# Mutating a minibinder against a Listeria PRD domain-containing protein

The target is a PRD domain-containing protein from Listeria, or possibly one domain of it: MSFETDWQMISERSGDAMFFEKVMKKAKTEAEHDGIFLEPAQELGLASHVAAMIRRGREGEMFTIEDKALFDEVSLDSLYLAARICGMVSGIHEDEKYLLSIHFETAKLN

The starting design is a minibinder of 77 residues: MASAIRRLLRFLRRALKGLQDGESLDSVIRQFTEDFEDVLDEIENEELREYLEFLLKIYTALIEEAAERRRRRRRRR

Structure prediction before any mutation:
Amino acid sequence: MSFETDWQMISERSGDAMFFEKVMKKAKTEAEHDGIFLEPAQELGLASHVAAMIRRGREGEMFTIEDKALFDEVSLDSLYLAARICGMVSGIHEDEKYLLSIHFETAKLN
Amino acid sequence: MASAIRRLLRFLRRALKGLQDGESLDSVIRQFTEDFEDVLDEIENEELREYLEFLLKIYTALIEEAAERRRRRRRRR
């Protein structure tokens, strides 16, 4: 299955394809500015997460984390980058940044 | 518990190193999956476990992609 086919499906699942593309363009640009370059599989994984996050905001589904200590060793730059991207999405809990940050932290291993 | 995410990243790093060292893709994936699932068993929050299962798919795809890149590099010799 091609990257483009997967991307199209993800974009549609977000419930707002134009906004999804805007968020993904920003996420990629901000990550690259910080020296983080996503490989294709990582980009699709981030896209799938962002689409789900946009959907949660639209549907009023709050995702919170009780044990934030699980994320204590995520780099502050990954967390702050994630927070900036989460800040674009209406209707989500600020805890989303912890989950999103894993994608950026993972990409540092490239 | 405080290092759960760090452990998952370490498992990924080890899997990628194993490929570099000549371990088979099947062996590396099996070991990585087993280690990752041990961490999942420690997580009580169901929503977080579901997310980590999604992350396992992403990490597995990343390992497979790395193996393919190594195969392509060998072809260029």

The site is mostly helical. Binder helix 3 lies along target residues A41, Q42, G45, S48 and H49, and also reaches L99, I102, H103 and T106. Binder helix 1 meets the target around F71 and E73, and again at I102, T106 and L109. Target loops contribute the acidic E39 and the aromatic F63.

Nothing here is measured in an assay; the structures and all effects on binding are a model's predictions. Each mutant carries one or more binder mutations and is compared with the incumbent, the best design so far, from which it is made.

Mutant 1. F54->T replaces a helix 3 aromatic ring that rests against target G45 and S48. Predicted binding is weaker, and the starting design remains the incumbent. The model cannot place the mutant reliably, so its contacts are unknown. Glycine and serine leave room on a helix surface, and threonine is probably too small to fill it as the ring does.

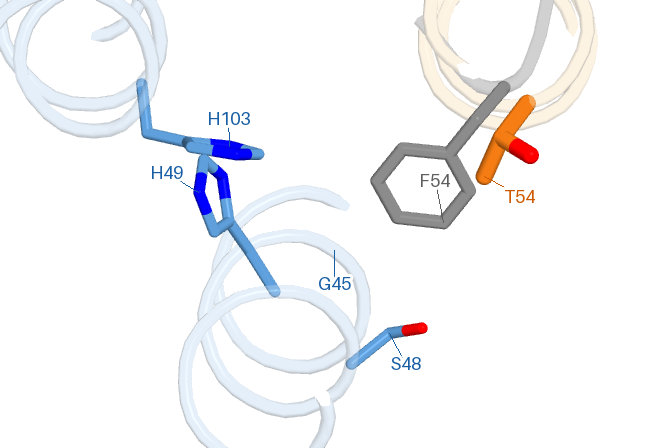
F54->T near target G45, S48, H49 and H103, with the old side chain in gray, the new one in orange and target residues in blue. Each close-up shows one of several predicted models, with close polar atoms joined by dashes; the description keeps to bonds found in a majority of the models.

Mutant 2. I58->M changes the residue one turn further along helix 3, which also lies over target G45. This mutant is predicted to bind better and becomes the incumbent. Methionine keeps the G45 contact and reaches target H103. Elsewhere, binder S3 and I5 come against target L70, with I5 forming a backbone hydrogen bond to it, while binder Y51 loses its hydrogen bond to target H49. A side chain that does not branch beside the backbone may let the helices settle together more comfortably.

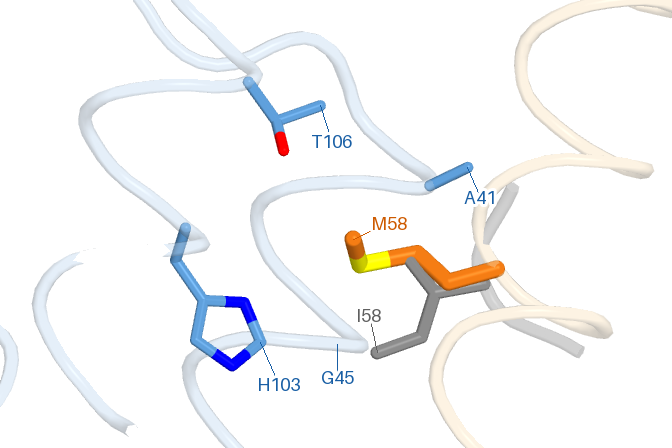
I58->M with target A41, G45, H103 and T106.

Mutant 3. F54->L + E65->L alters two helix 3 positions. F54 covers target G45, S48 and H103, while E65 hydrogen-bonds to the backbone of target A41 and sits near the like charge of target E39. Predicted affinity is far lower, and the pair is dropped. No dependable binding mode emerges. Losing the ring may outweigh any relief of charge repulsion, but the two effects cannot be separated.

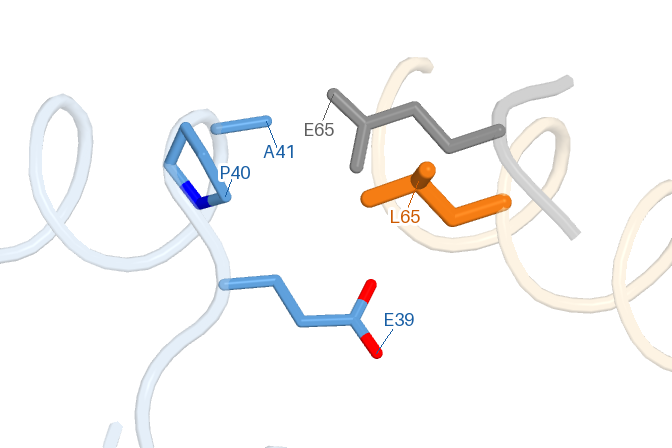
E65->L beside target E39, P40 and A41.

Mutant 4. L12->M + F54->S changes a helix 1 leucine that touches target L109, along with the ring over target G45, S48 and H103. The mutant is predicted to bind much more weakly, so the incumbent stays. Its position on the target is uncertain. Every smaller replacement for F54 has accompanied a loss, which suggests that the ring matters, although L12->M may contribute here.

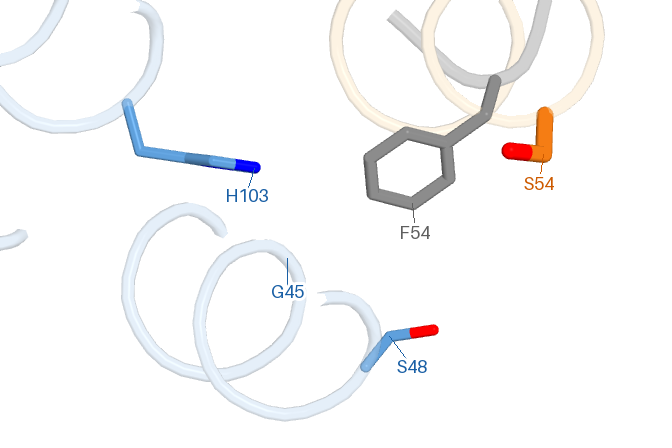
F54->S with target G45, S48 and H103.

Mutant 5. L9->I + R13->K makes two conservative changes in helix 1, where L9 contacts target T106 and R13 only grazes target L109. Together they are predicted to boost binding greatly, and both are carried forward. I9 now lies against target E105 and L109, and K13 also settles on L109. Binder Y51 regains its hydrogen bond to target H49, while binder E65 loses its bond to the target A41 backbone. The isoleucine and the hydrocarbon stem of the lysine plausibly enclose L109 better, though neither mutation can be credited alone.

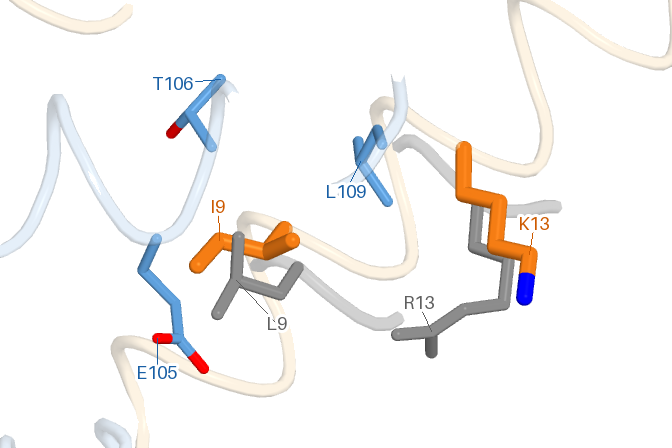
L9->I + R13->K with target E105, T106 and L109.

Mutant 6. L48->Y enlarges a helix 3 residue that lightly brushes target F63, L70, F71 and L99. Predicted binding is far weaker, and leucine is retained. The model finds no convincing arrangement for the complex. Light contact need not mean spare room: tyrosine may crowd this hydrophobic cluster or bury its hydroxyl without a partner.

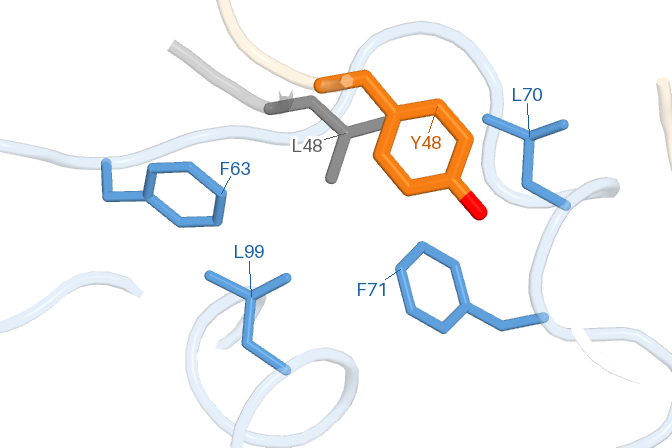
L48->Y among target F63, L70, F71 and L99.

Mutant 7. I5->L swaps isomers in helix 1, where isoleucine nestles against target F71 and I102 and shares a backbone hydrogen bond with target L70. The mutant is predicted to bind far worse and is set aside. Its contacts cannot be read with confidence. Since size and hydrophobicity hardly change, the likely cause is shape, with this patch preferring the branching of isoleucine.

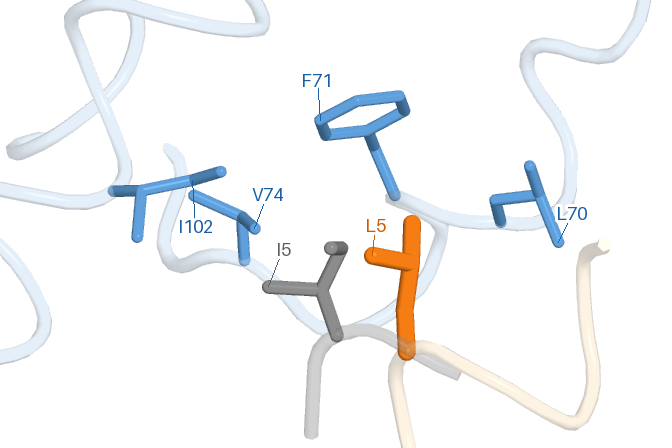
I5->L, laid onto the earlier design's pose, with target L70, F71, V74 and I102.

Mutant 8. R69->V replaces the helix 3 arginine that forms a salt bridge with target E39. Predicted affinity is much lower, leaving the incumbent in place. The modelled complex is unreliable, but valine is short and uncharged and cannot make that bridge. The charge pair probably helps to hold this end of the helix.

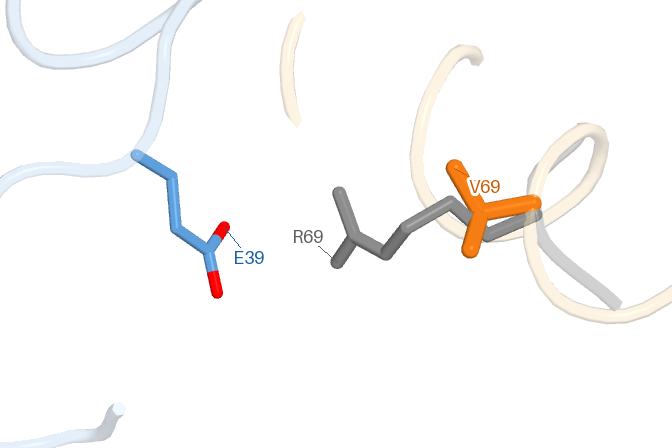
R69->V, superposed on the earlier design's pose, with target E39.

Mutant 9. L62->T puts a smaller, more polar residue where helix 3 meets target A41 and Q42. This is predicted to diminish binding sharply, and it is not kept. Threonine makes only glancing contact with A41, the binder shifts, and binder R6 loses a hydrogen bond to the target E73 backbone. The nonpolar reach of leucine seems to help seat the whole binder, so that shortening it is felt even on helix 1.

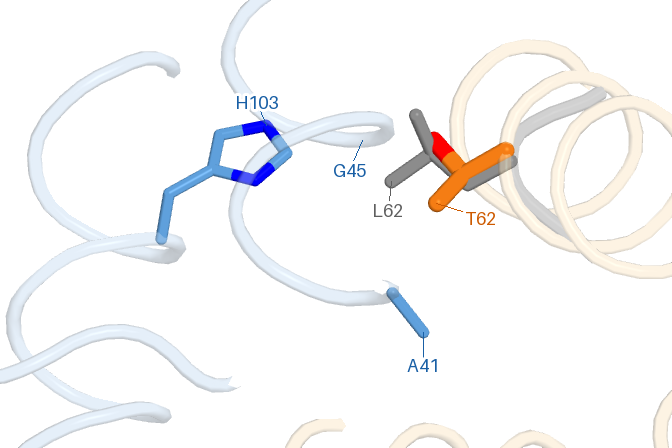
L62->T, with the old binder laid onto the new pose, near target A41, G45 and H103.

Mutant 10. S3->E changes a loop residue just ahead of helix 1 that touches target L70 and E73. The mutant is predicted to bind far more weakly, so serine stays. No trustworthy placement is found. One plausible explanation is that the longer, negative glutamate is repelled by target D72 and E73.

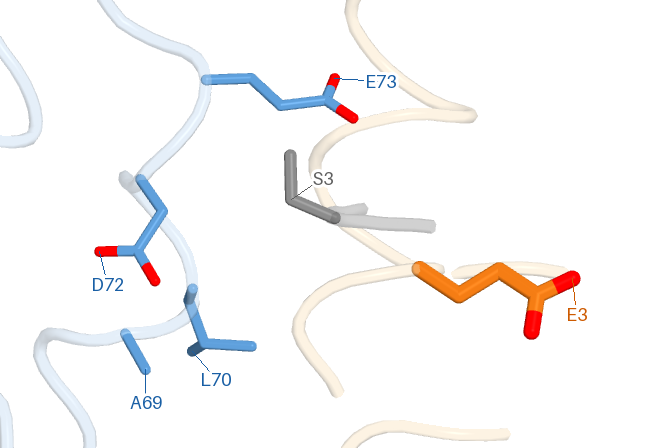
S3->E near target A69, L70, D72 and E73.

Mutant 11. L12->H exchanges the helix 1 leucine resting on target L109 for a polar ring. Predicted binding is much weaker, and the incumbent stands. The model is unsure where this mutant sits. Histidine is probably a poor substitute in a hydrophobic contact between leucines.

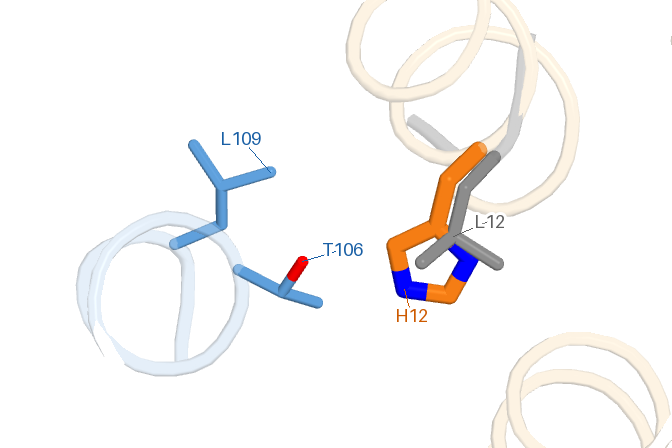
L12->H with target T106 and L109.

Mutant 12. L12->M + L55->F replaces the helix 1 leucine on target L109 and the helix 3 leucine on target I102. The pair is predicted to bind far worse, and neither mutation is kept. There is no reliable interface to inspect. Both new residues are hydrophobic, so a mismatch of size or shape is plausible, but neither is tested alone and the responsible one is unknown.

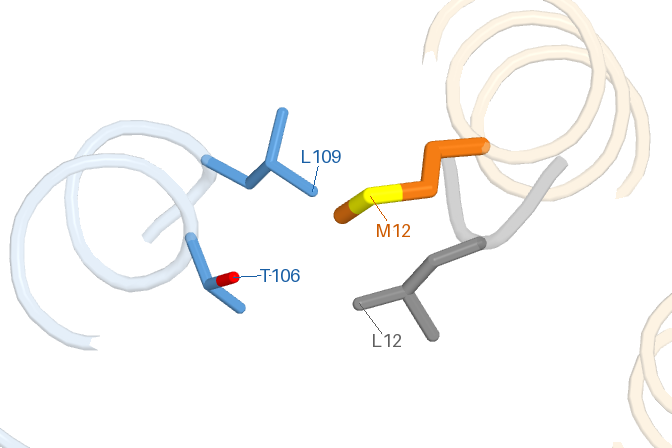
L12->M, laid onto the earlier design's pose, with target T106 and L109.

Mutant 13. N45->F changes a loop residue before helix 3 that has no consistent contact with the target. Predicted affinity is far lower, and asparagine is retained. Phenylalanine finds no steady partner either, yet the binder docks differently. The local contacts do not explain this result; an effect on the shape of the loop is one possibility.

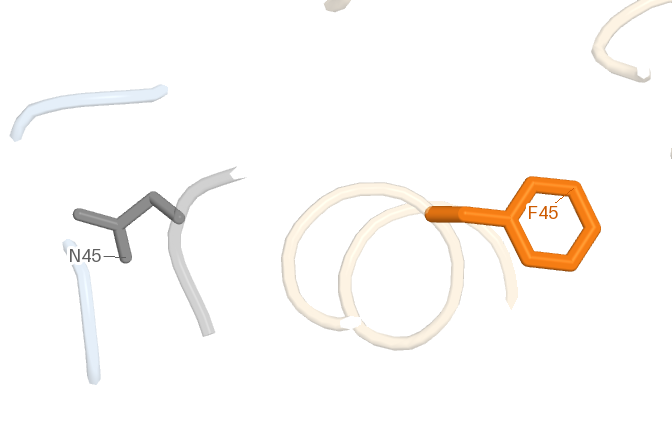
N45->F, with the old binder laid onto the new pose and no target residue close enough to draw.

Mutant 14. M58->L revisits the helix 3 position that now touches target G45 and H103. The mutant is predicted to bind more tightly and takes over as the incumbent. Leucine keeps the G45 contact and gives up H103, so reaching that histidine appears unnecessary here. Leucine and methionine both suit a helix and lack the original isoleucine's branch beside the backbone. Leucine, being less flexible than methionine, may also cost less to fix in place.

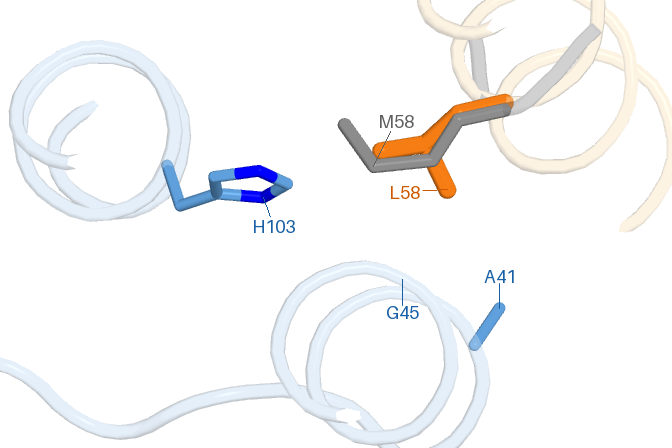
M58->L with target A41, G45 and H103.

Mutant 15. E47->G removes a helix 3 side chain that leans on target F63. Predicted binding is essentially unchanged, and the incumbent keeps its glutamate. Glycine scarcely reaches F63, which suggests that this contact contributes little.

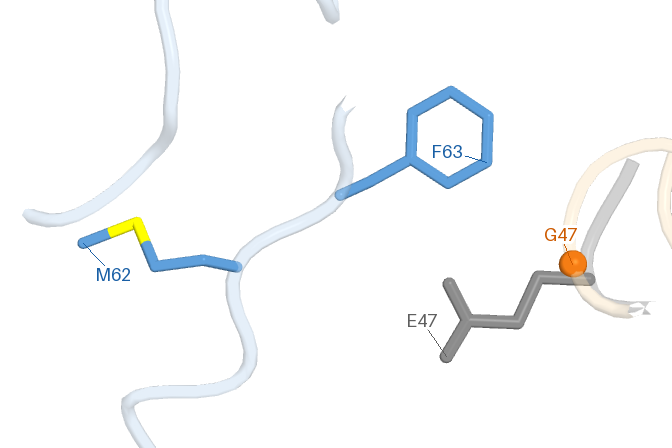
E47->G beside target M62 and F63.

Mutant 16. I5->L returns, this time in the design carrying L58. Here I5 contacts target F71, V74 and I102 and still hydrogen-bonds through its backbone to target L70. Once again the mutation is predicted to diminish binding greatly, and the incumbent is unchanged. The mutant has no well-defined placement. The same result in two backgrounds strengthens the inference that this patch selects for the shape of isoleucine.

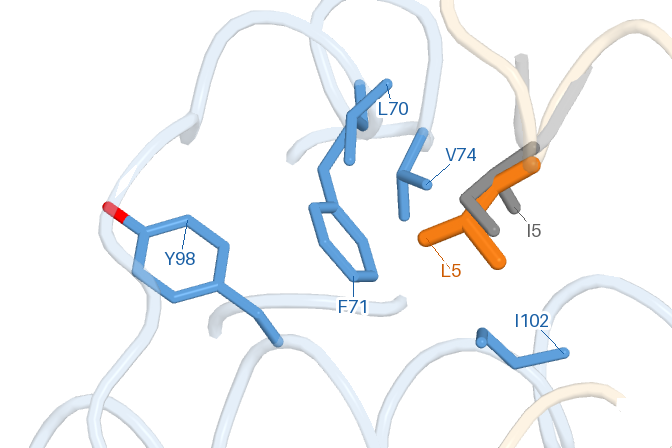
I5->L, superposed on the earlier design's pose, with target L70, F71, V74, Y98 and I102.

The best design is mutant 14, which differs from the start by L9->I + R13->K + I58->L. It is predicted to bind far better than the starting design, and its interface is modelled with confidence.

Its sequence is: MASAIRRLIRFLKRALKGLQDGESLDSVIRQFTEDFEDVLDEIENEELREYLEFLLKLYTALIEEAAERRRRRRRRR

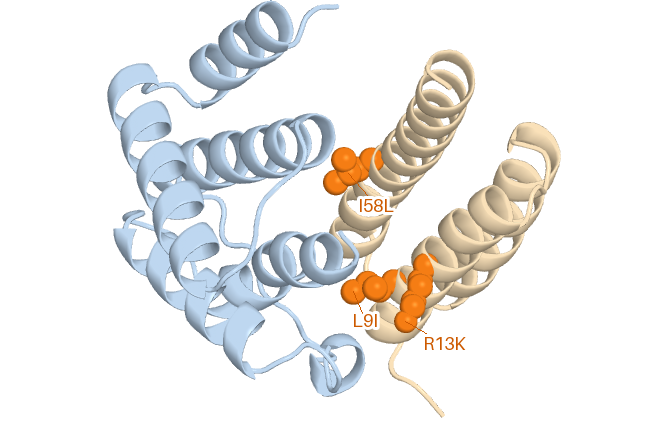
The whole final complex, with the target in pale blue, the binder in pale orange and the side chains that differ from the start as orange spheres.

On binder helix 1, the predictions favor closely fitted nonpolar contacts. Position 5 does better with isoleucine than leucine against target F71, V74 and I102. Around target L109, the favored set is leucine at 12 with isoleucine at 9 and lysine at 13, the last two supported only as a pair. Just before the helix, a small neutral serine at 3 is preferred to glutamate beside the target's acidic loop.

On binder helix 3, they favor an aromatic ring at 54 and leucine at 58 over target G45, leucine at 62 against target A41 and Q42, and a positive arginine at 69 opposite target E39. In the final model, binder Y51 hydrogen-bonds to target H49, H103 and the L99 backbone, binder Y59 hydrogen-bonds to target T106, and binder R6 forms a salt bridge with target E105, although no mutant tests these three positions.

The predictions argue against smaller side chains at binder positions 54 and 62, a polar ring at 12, a bulky tyrosine at 48 and loss of the charge at 69. Position 47 appears tolerant despite touching the target, whereas phenylalanine at loop position 45 is disfavored despite having no steady contact, so contact alone is an incomplete guide to what can be changed.